Biochemist: The target is a lectin, a carbohydrate-binding protein, with this sequence: MSYSITARIYQTNPNAFFQVVEKTVWNYANGGNWTEANGQHILSMGGSGTSGTMRFSSSDTGESFLVALGVHNYKRWGDIVADLKNDQTGIIINPEYYKAGKRATQRERQLSQFTVKNSKGRPLTVNFTDADGKDLACDIIIG

The starting antibody Fv is: VH: QITLKESGPTLVKPTQTLTLTCTFSGFSVSALLVLASWIRQPPGKALEWLALINYADRKLNNPSLKSRLTVTKDTSKNQVVLTMTNMDPVDTATYYCARSLVGKGFDYWGQGTLVTVSS VL: DIQMTQSPSSLSTSVGDRVTITCRASQGIDNELAWYQQKPGKAPKLLIYEASKLQSGVASRFSGSGSGTDFTFTISSLQPEDVATYFCQQHGSKTDTFGQGTKLEIK

Here is the predicted structure of the unmutated complex.
């Protein structure tokens, strides 16, 4: 069964500019990939058990964070990892959501909306605007 | 060229503590995404997973045996050690160590060691 | 804990026949299921991972399918060397659990 998550990125504070600097996929089921269309980032997944990450960086402020999005046991999930260290990349973090990994419990919270403040007080939000079914959508809001 | 080998006693008395060591060759037990597990099989019966330790030293134990099991890792010796307390005749089994990568099955197994628990 | 129910417990069939073995999980595990072959006195050998992916070096007559709770393992044309016990294993939860096994014999 195929799933997709369409992510829109909103940057609401003009005093910083974040760019996506890395995209990853962790694909237990039948593969997955990121595409871009109409300014949106689309994670296509061959089935439940697949996820991907986007890592964001701002050269202006030195801030970096990661958004993880996926489907596990037929339900969407998301997470935000703020205040990334230099060695914390999507390739390293994506698998940490699986099997004895330190982020597996966070994946299982399966929240449809959540906000994390980074060390500079910036609110980072993931909000699933379509949180059920196979054609999922979310907003990533960088305050 | 990847091998795993279990070592330790083959006979223990009831109430004693079993200590088994798994020695890994051909890869580092702390390599990224590596999981080291202990699995046992009583004669003629199904396999039972006991415990694992991952590449970042995080551990999981079978909840039915949780208080009896300790798993540790020594990266410098490339070894994983299982300690199982209060052994009982029902714990008689072949004990395997096995490797998996996150998201995959157990692709390499040791040959197994039969541990008999009797008075 | 996720329980794995495997069927049948034993099977006797002829060389060249198609063999089908099933596993059912007590709750959904996506495709996080593996199939193993075990011969007497030997450690298990991984055949299939991620429900349907063939492990390197494993003969193409072995295959797997399914997702969620219902999984199937198939030998397309049984060979004499395939006499063994076969079992599934889920790794979709914190714990790993194994099916009880299917003993495969040749008539």
């Amino acid at each position: 069964m195929s799933y997709s998550i369409t992510a829109r990125i909103y940057q609401t504070n003009p005093n910083a500019f974040f760019q996506v600097v890395e995209k990853t996929v962790w694909n237990y089921a039948n593969g997955g990939n990121w595409t871009e269309a109409n300014g949106q980032h689309i994670l296509s997944m061959g089935g439940s058990g697949t996820s991907g990450t986007m890592r964001f960086s701002s050269s202006d402020t030195g801030e970096s964070f990661l958004v993880a999005l996926g489907v596990h046991n037929y339900k969407r999930w998301g997470d935000i990892v703020a205040d990334l260290k230099n060695d914390q990349t999507g390739i390293i973090i994506n698998p940490e959501y699986y099997k004895a990994g330190k982020r597996a419990t966070q994946r299982e919270r399966q929240l449809s909306q959540f906000t994390v403040k980074n060390s500079k007080g910036r609110p980072l939000t993931v909000n699933f605007t379509d949180a059920d079914g196979k054609d999922l959508a979310c907003d990533i809001i960088i305050g | 060229q990847i091998t795993l080998k279990e070592s330790g006693p083959t006979l223990v008395k009831p109430t004693q503590t079993l200590t088994l060591t798994c020695t890994f060759s051909g890869f580092s037990v702390s390599a990224l995404l590596v999981l080291a597990s202990w699995i046992r099989q009583p004669p003629g019966k199904a396999l039972e997973w006991l415990a694992l330790i991952n590449y970042a030293d995080r551990k999981l134990n079978n909840p039915s045996l949780k208080s009896r099991l300790t798993v540790t890792k020594d990266t410098s010796k490339n070894q994983v050690v299982l300690t199982m307390t209060n052994m009982d005749p029902v714990d008689t089994a072949t004990y395997y160590c096995a490797r998996s990568l996150v998201g995959k099955g157990f692709d390499y197994w040791g040959q197994g060691t039969l541990v008999t628990v009797s008075s | 804990d996720i329980q794995m129910t495997q069927s049948p417990s034993s099977l006797s069939t002829s060389v060249g026949d198609r063999v089908t073995i099933t596993c059912r999980a007590s709750q959904g595990i996506d495709n996080e299921l593996a199939w193993y072959q075990q011969k007497p006195g030997k450690a298990p050998k991984l055949l299939i991972y991620e429900a349907s992916k063939l492990q390197s070096g494993v003969a193409s007559r072995f295959s797997g399918s399914g997702s969620g709770t219902d999984f199937t393992f198939t030998i397309s044309s049984l060979q004499p060397e395939d006499v063994a016990t076969y079992f599934c294993q889920q790794h979709g939860s914190k714990t790993d659990t194994f099916g009880q096994g299917t003993k495969l014999e040749i008539k």

Where is the site?

Structural biologist: Mostly on loops, around W26 to N30, S48 and G49, V71 to Y74, and Y98 to K102, with I92, P95 and E96 in helix. Target residues have no prefix, while H: and L: mark the antibody's heavy and light chains, each numbered sequentially. All structures and outcomes here are model predictions, so experiments might show something different.

Biochemist: Does the H:L35->V mutant retain, exceed or fall short of the starting design's binding?

Structural biologist: H:L35, in CDR-H1, rests against K99. Predicted binding falls far short, so the start remains our working design. The mutant has no reliable pose, but valine may be too short to reach the lysine.

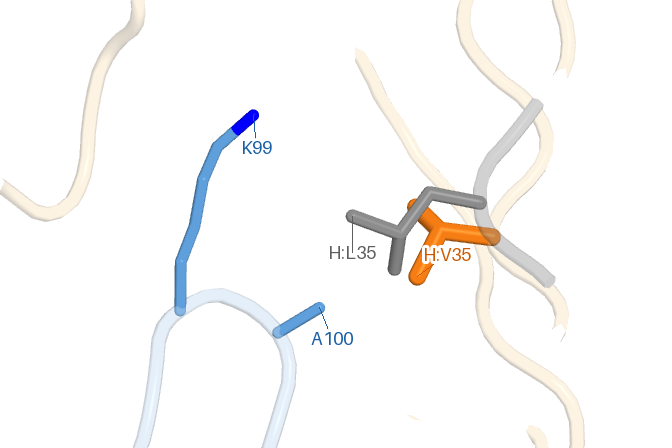
H:L35->V beside K99 and A100, with the old side chain gray, the new one orange and target residues blue. These views use one predicted model apiece and draw its polar contacts as dashes; the text counts only contacts that most of the models share.

Biochemist: Do H:R58->Y and L:S93->N together do anything to binding?

Structural biologist: H:R58 in CDR-H2 lies against K102, and the backbone of L:S93 in CDR-L3 hydrogen-bonds to K99. The pair greatly weakens predicted binding. The new contacts are uncertain, and neither edit can be blamed alone.

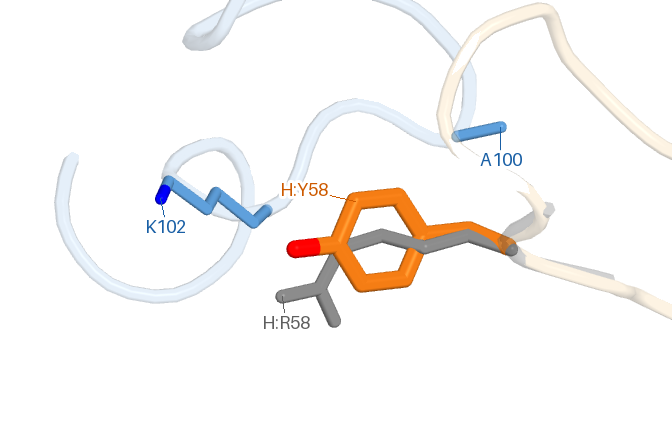
H:R58->Y near A100 and K102, overlaid on the earlier pose.

Biochemist: Would H:L33->E with L:S93->Y bind better or worse than the working design?

Structural biologist: H:L33 in CDR-H1 touches W26 and P95, while L:S93 has that bond to K99. Worse, the prediction says. No clear pose emerges; a charge against nonpolar rings could be costly, as could tyrosine's bulk.

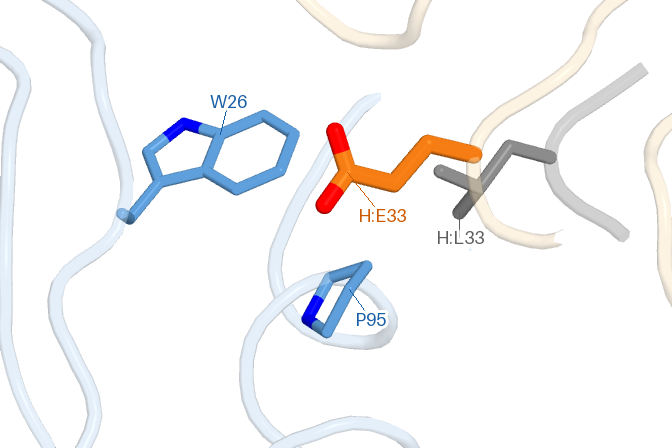
H:L33->E beside W26 and P95.

Biochemist: What do H:N54->I and H:V102->S do to the strength of the complex?

Structural biologist: H:N54 in CDR-H2 meets A100, and H:V102 in CDR-H3 sits against W26 and Y98. The modelled complex is much weaker, its geometry unsettled. Serine may suit those aromatic rings poorly, though the isoleucine could also contribute.

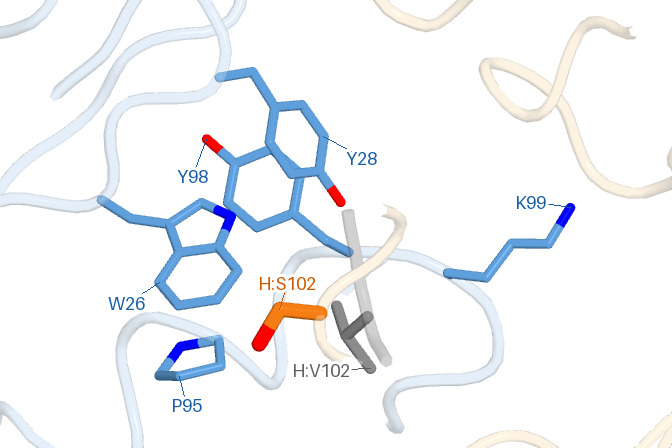
H:V102->S near W26 and Y98, overlaid on the earlier pose.

Biochemist: Does L:N31->M with L:D96->W match, beat or trail the working design?

Structural biologist: L:N31 in CDR-L1 contacts A29, and L:D96 in CDR-L3 forms a salt bridge with K99. This mutant trails far behind in predicted binding. Losing the charge pair is a plausible cause, without a dependable structure to confirm it.

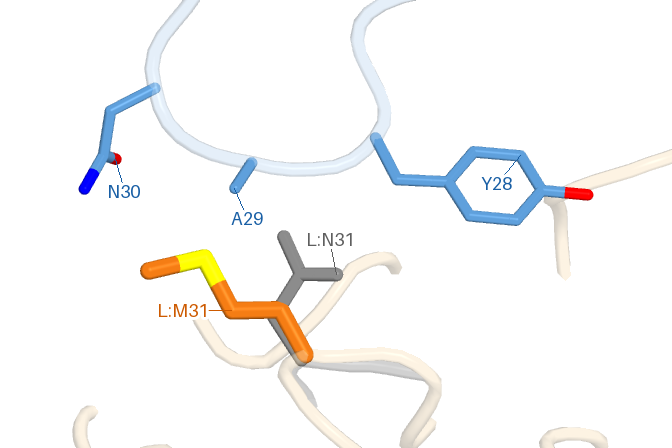
L:N31->M near Y28, A29 and N30, overlaid on the earlier pose.

Biochemist: Does L:D30->S affect binding at all?

Structural biologist: L:D30 in CDR-L1 nestles among S48, H72 and N73, hydrogen-bonding to S48 and the N73 backbone. Yes, computed binding drops sharply. I can't place the serine, but it is probably too short to sustain that network.

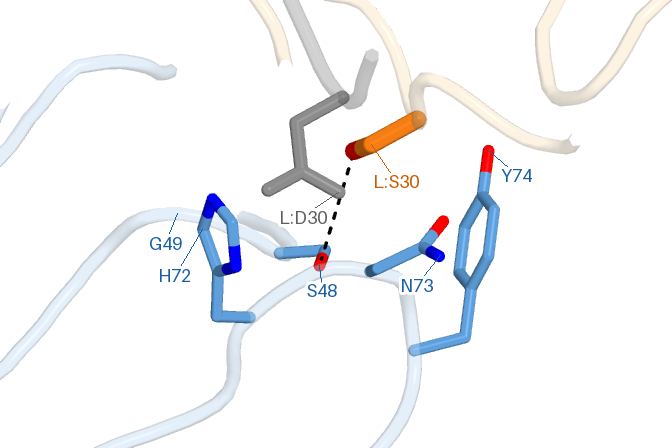
L:D30->S beside S48, H72 and N73.

Biochemist: Would H:L35->I plus L:D96->P bind better or worse?

Structural biologist: Both original residues engage K99, by packing and by charge respectively. Far worse, as modelled, with no trustworthy pose. Proline removes the charge and may distort the loop, while isoleucine's branching may fit poorly.

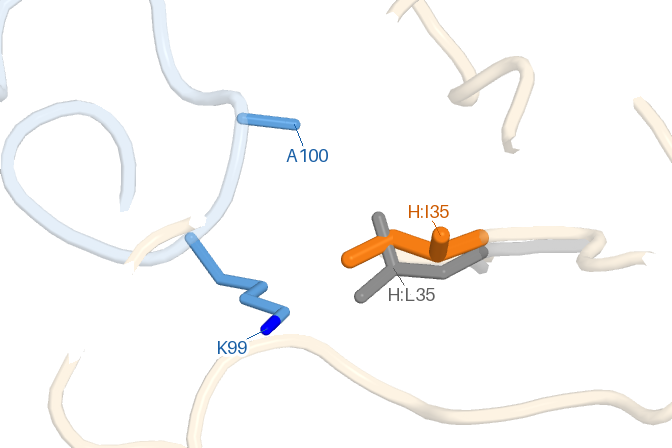
H:L35->I near K99 and A100, overlaid on the earlier pose.

Biochemist: What does pairing L:S93->K with L:D96->P do to the complex?

Structural biologist: These positions supply the backbone bond and salt bridge to K99. The pair is predicted to weaken it greatly. Contacts are unresolved, but removing an acid and adding a base near a target lysine seems unfavorable.

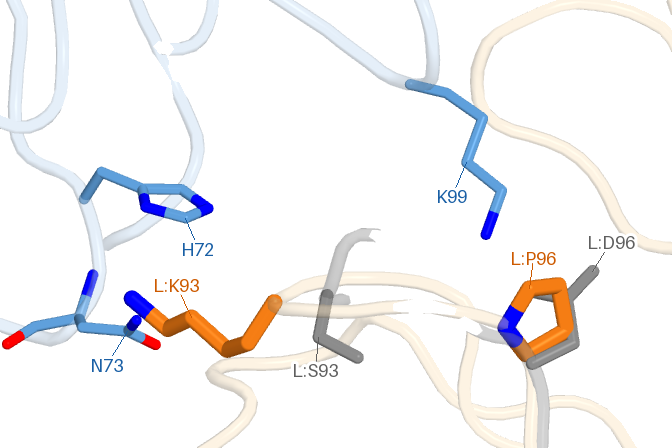
L:S93->K and L:D96->P with H72, N73 and K99, overlaid on the earlier pose.

Biochemist: Does L:G92->M retain, exceed or fall short of the working design's binding?

Structural biologist: L:G92 in CDR-L3 only grazes H72. The mutant is predicted to fall short. It has no convincing pose, and so faint an original contact doesn't explain the loss.

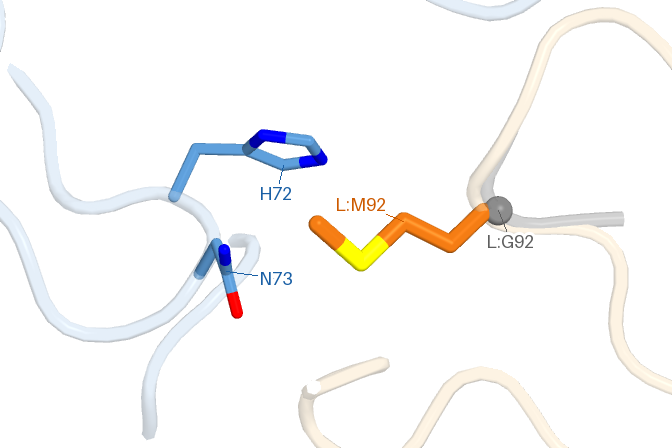
L:G92->M beside H72 and N73.

Biochemist: Does L:K94->D do anything to binding?

Structural biologist: L:K94, also in CDR-L3, just brushes K99. Yes, predicted binding is much stronger, and this becomes the working design. L:D94 hydrogen-bonds through its backbone to K99 and also bonds to the A100 backbone, while H:N54 stops packing against A100. Reversing the charge probably relieves repulsion from K99 and supplies a good hydrogen-bond acceptor.

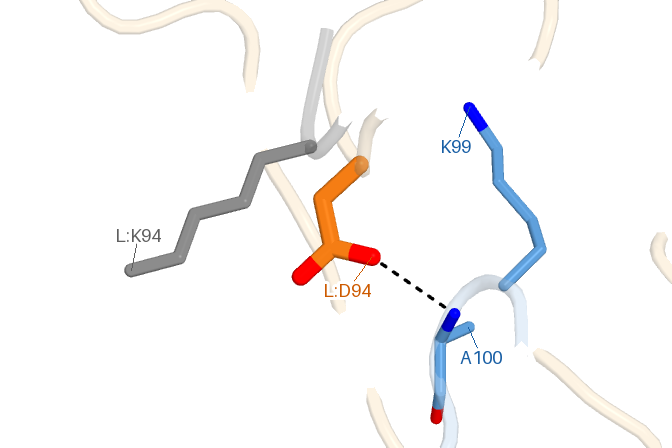
L:K94->D beside K99 and A100.

Biochemist: On that background, would H:Y55->D bind better or worse?

Structural biologist: H:Y55 in CDR-H2 makes only glancing contact with P95 and E96. Far worse, by prediction. Aspartate might be repelled by E96, although there is no firm pose to show that.

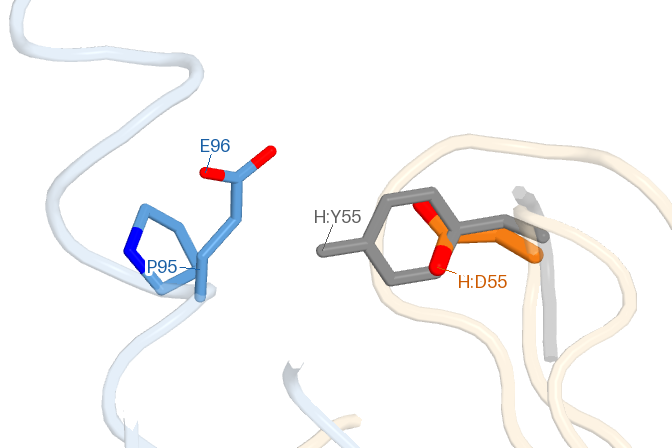
H:Y55->D beside P95 and E96.

Biochemist: What does H:R58->E do to the strength of the complex?

Structural biologist: H:R58 now hydrogen-bonds to the A100 backbone as well as touching K102. The computed complex is far weaker, and its arrangement unclear. Glutamate cannot donate that bond and has less reach, which may outweigh any attraction to the lysine.

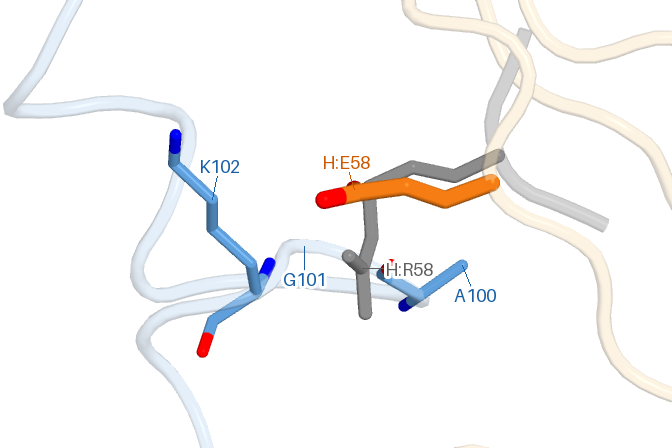
H:R58->E beside A100, G101 and K102.

Biochemist: Does L:G28->K with L:D30->M match, beat or trail the working design?

Structural biologist: L:G28 in CDR-L1 scarcely reaches N73, while L:D30 bonds to S48 and the N73 backbone. Expected binding trails by a wide margin. The pose is uncertain and the edits are confounded, but as with serine, losing the aspartate's bonds could explain it.

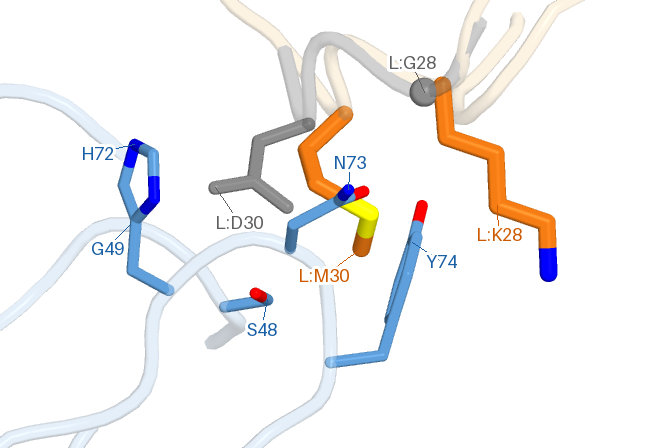
L:G28->K and L:D30->M near S48, H72 and N73, overlaid on the earlier pose.

Biochemist: Does L:D94->I change binding at all?

Structural biologist: L:D94 holds K99 and A100 through hydrogen bonds. Yes, modelled binding weakens greatly, leaving no definite pose. Since isoleucine and lysine both fare much worse than aspartate, the carboxylate itself probably helps, beyond simply removing a positive charge.

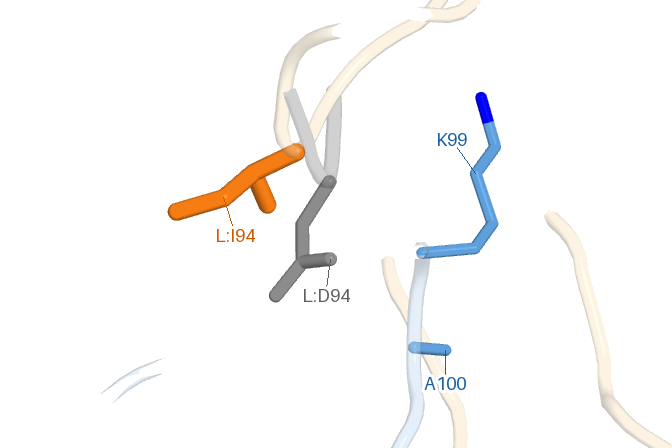
L:D94->I beside K99 and A100.

Biochemist: Would H:L33->W bind better or worse?

Structural biologist: The leucine lies against W26 and P95. Tryptophan is predicted to bind far worse. Its placement is unknown, but the ring system may be too large for that space.

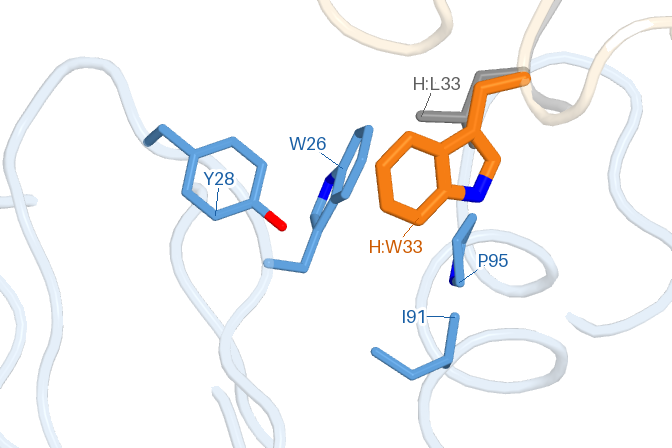
H:L33->W among W26, Y28, I91 and P95.

Biochemist: What does L:N31->S do to the strength of the complex?

Structural biologist: L:N31 leans on A29. The edit strengthens the predicted complex and joins the working design. Serine has no lasting target contact itself, but the backbones of L:G28 and L:D30 gain hydrogen bonds to N73, and L:D30 bonds to the G49 backbone. Meanwhile H:L33 loses touch with W26. The smaller side chain may let CDR-L1 settle closer.

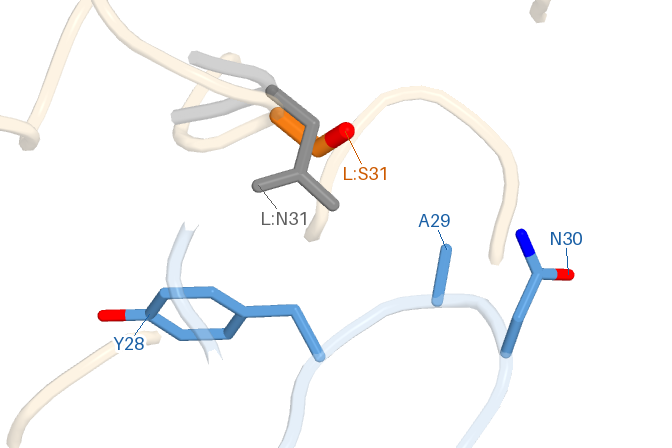
L:N31->S beside Y28, A29 and N30.

Biochemist: Does L:E32->Y with L:G92->D retain, exceed or fall short of that design's binding?

Structural biologist: L:E32 in CDR-L1 packs against Y28 and hydrogen-bonds to it, while L:G92 has no consistent contact. The mutant exceeds it in predicted binding, and both edits are kept. L:Y32 fits against A29, G49, H72 and Y98, hydrogen-bonding to W26 and the G49 backbone. L:D92 hydrogen-bonds to H72 and N73.

Elsewhere, H:L52 gains contact with A100 and H:K104 with Y28, while H:L32 leaves I92 and L:K53 leaves A29. Tyrosine seems to fill a partly aromatic hollow, and aspartate may suit polar neighbors that methionine did not, but neither edit can be credited alone.

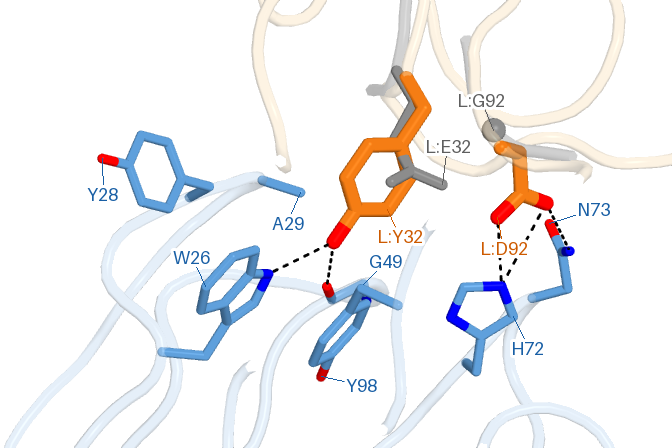
L:E32->Y and L:G92->D among W26, A29, G49, H72, N73 and Y98.

Biochemist: Which design ranks highest overall?

Structural biologist: The one carrying L:K94->D, L:N31->S, L:E32->Y and L:G92->D. It is predicted to bind far better than the start, with a confidently modelled interface: VH: QITLKESGPTLVKPTQTLTLTCTFSGFSVSALLVLASWIRQPPGKALEWLALINYADRKLNNPSLKSRLTVTKDTSKNQVVLTMTNMDPVDTATYYCARSLVGKGFDYWGQGTLVTVSS VL: DIQMTQSPSSLSTSVGDRVTITCRASQGIDSYLAWYQQKPGKAPKLLIYEASKLQSGVASRFSGSGSGTDFTFTISSLQPEDVATYFCQQHDSDTDTFGQGTKLEIK

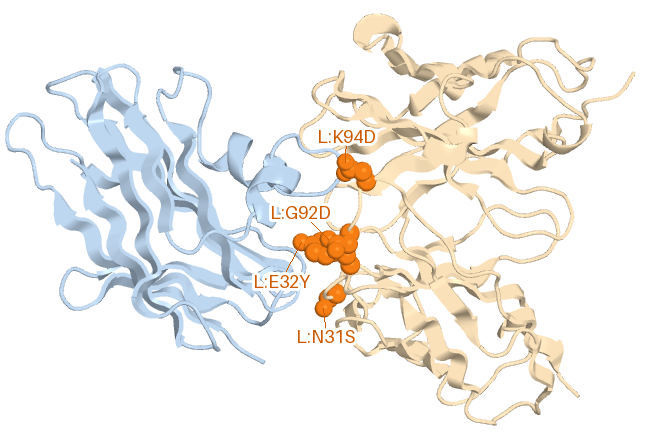
The whole final complex, with the target pale blue, the binder pale orange and side chains that differ from the start as orange spheres.

Biochemist: So what does this target want from a binder?

Structural biologist: Around K99 and A100, the predictions favor aspartates at L:94 and L:96, leucine at H:35 and arginine at H:58. Around S48, H72 and N73, they favor aspartate at L:30 with a small serine at L:31, and tyrosine at L:32 paired with aspartate at L:92. The nonpolar surface of W26, P95 and Y98 takes modest hydrophobic residues, H:L33 and H:V102. The evidence for L:D96 and H:V102 comes only from paired edits.

They disfavor lysine or isoleucine at L:94, methionine at L:92, a shorter side chain at H:35 and a much bulkier one at H:33. Despite the site's lysines, acids are favored only where they find specific partners, so avoid them at H:55 and H:58.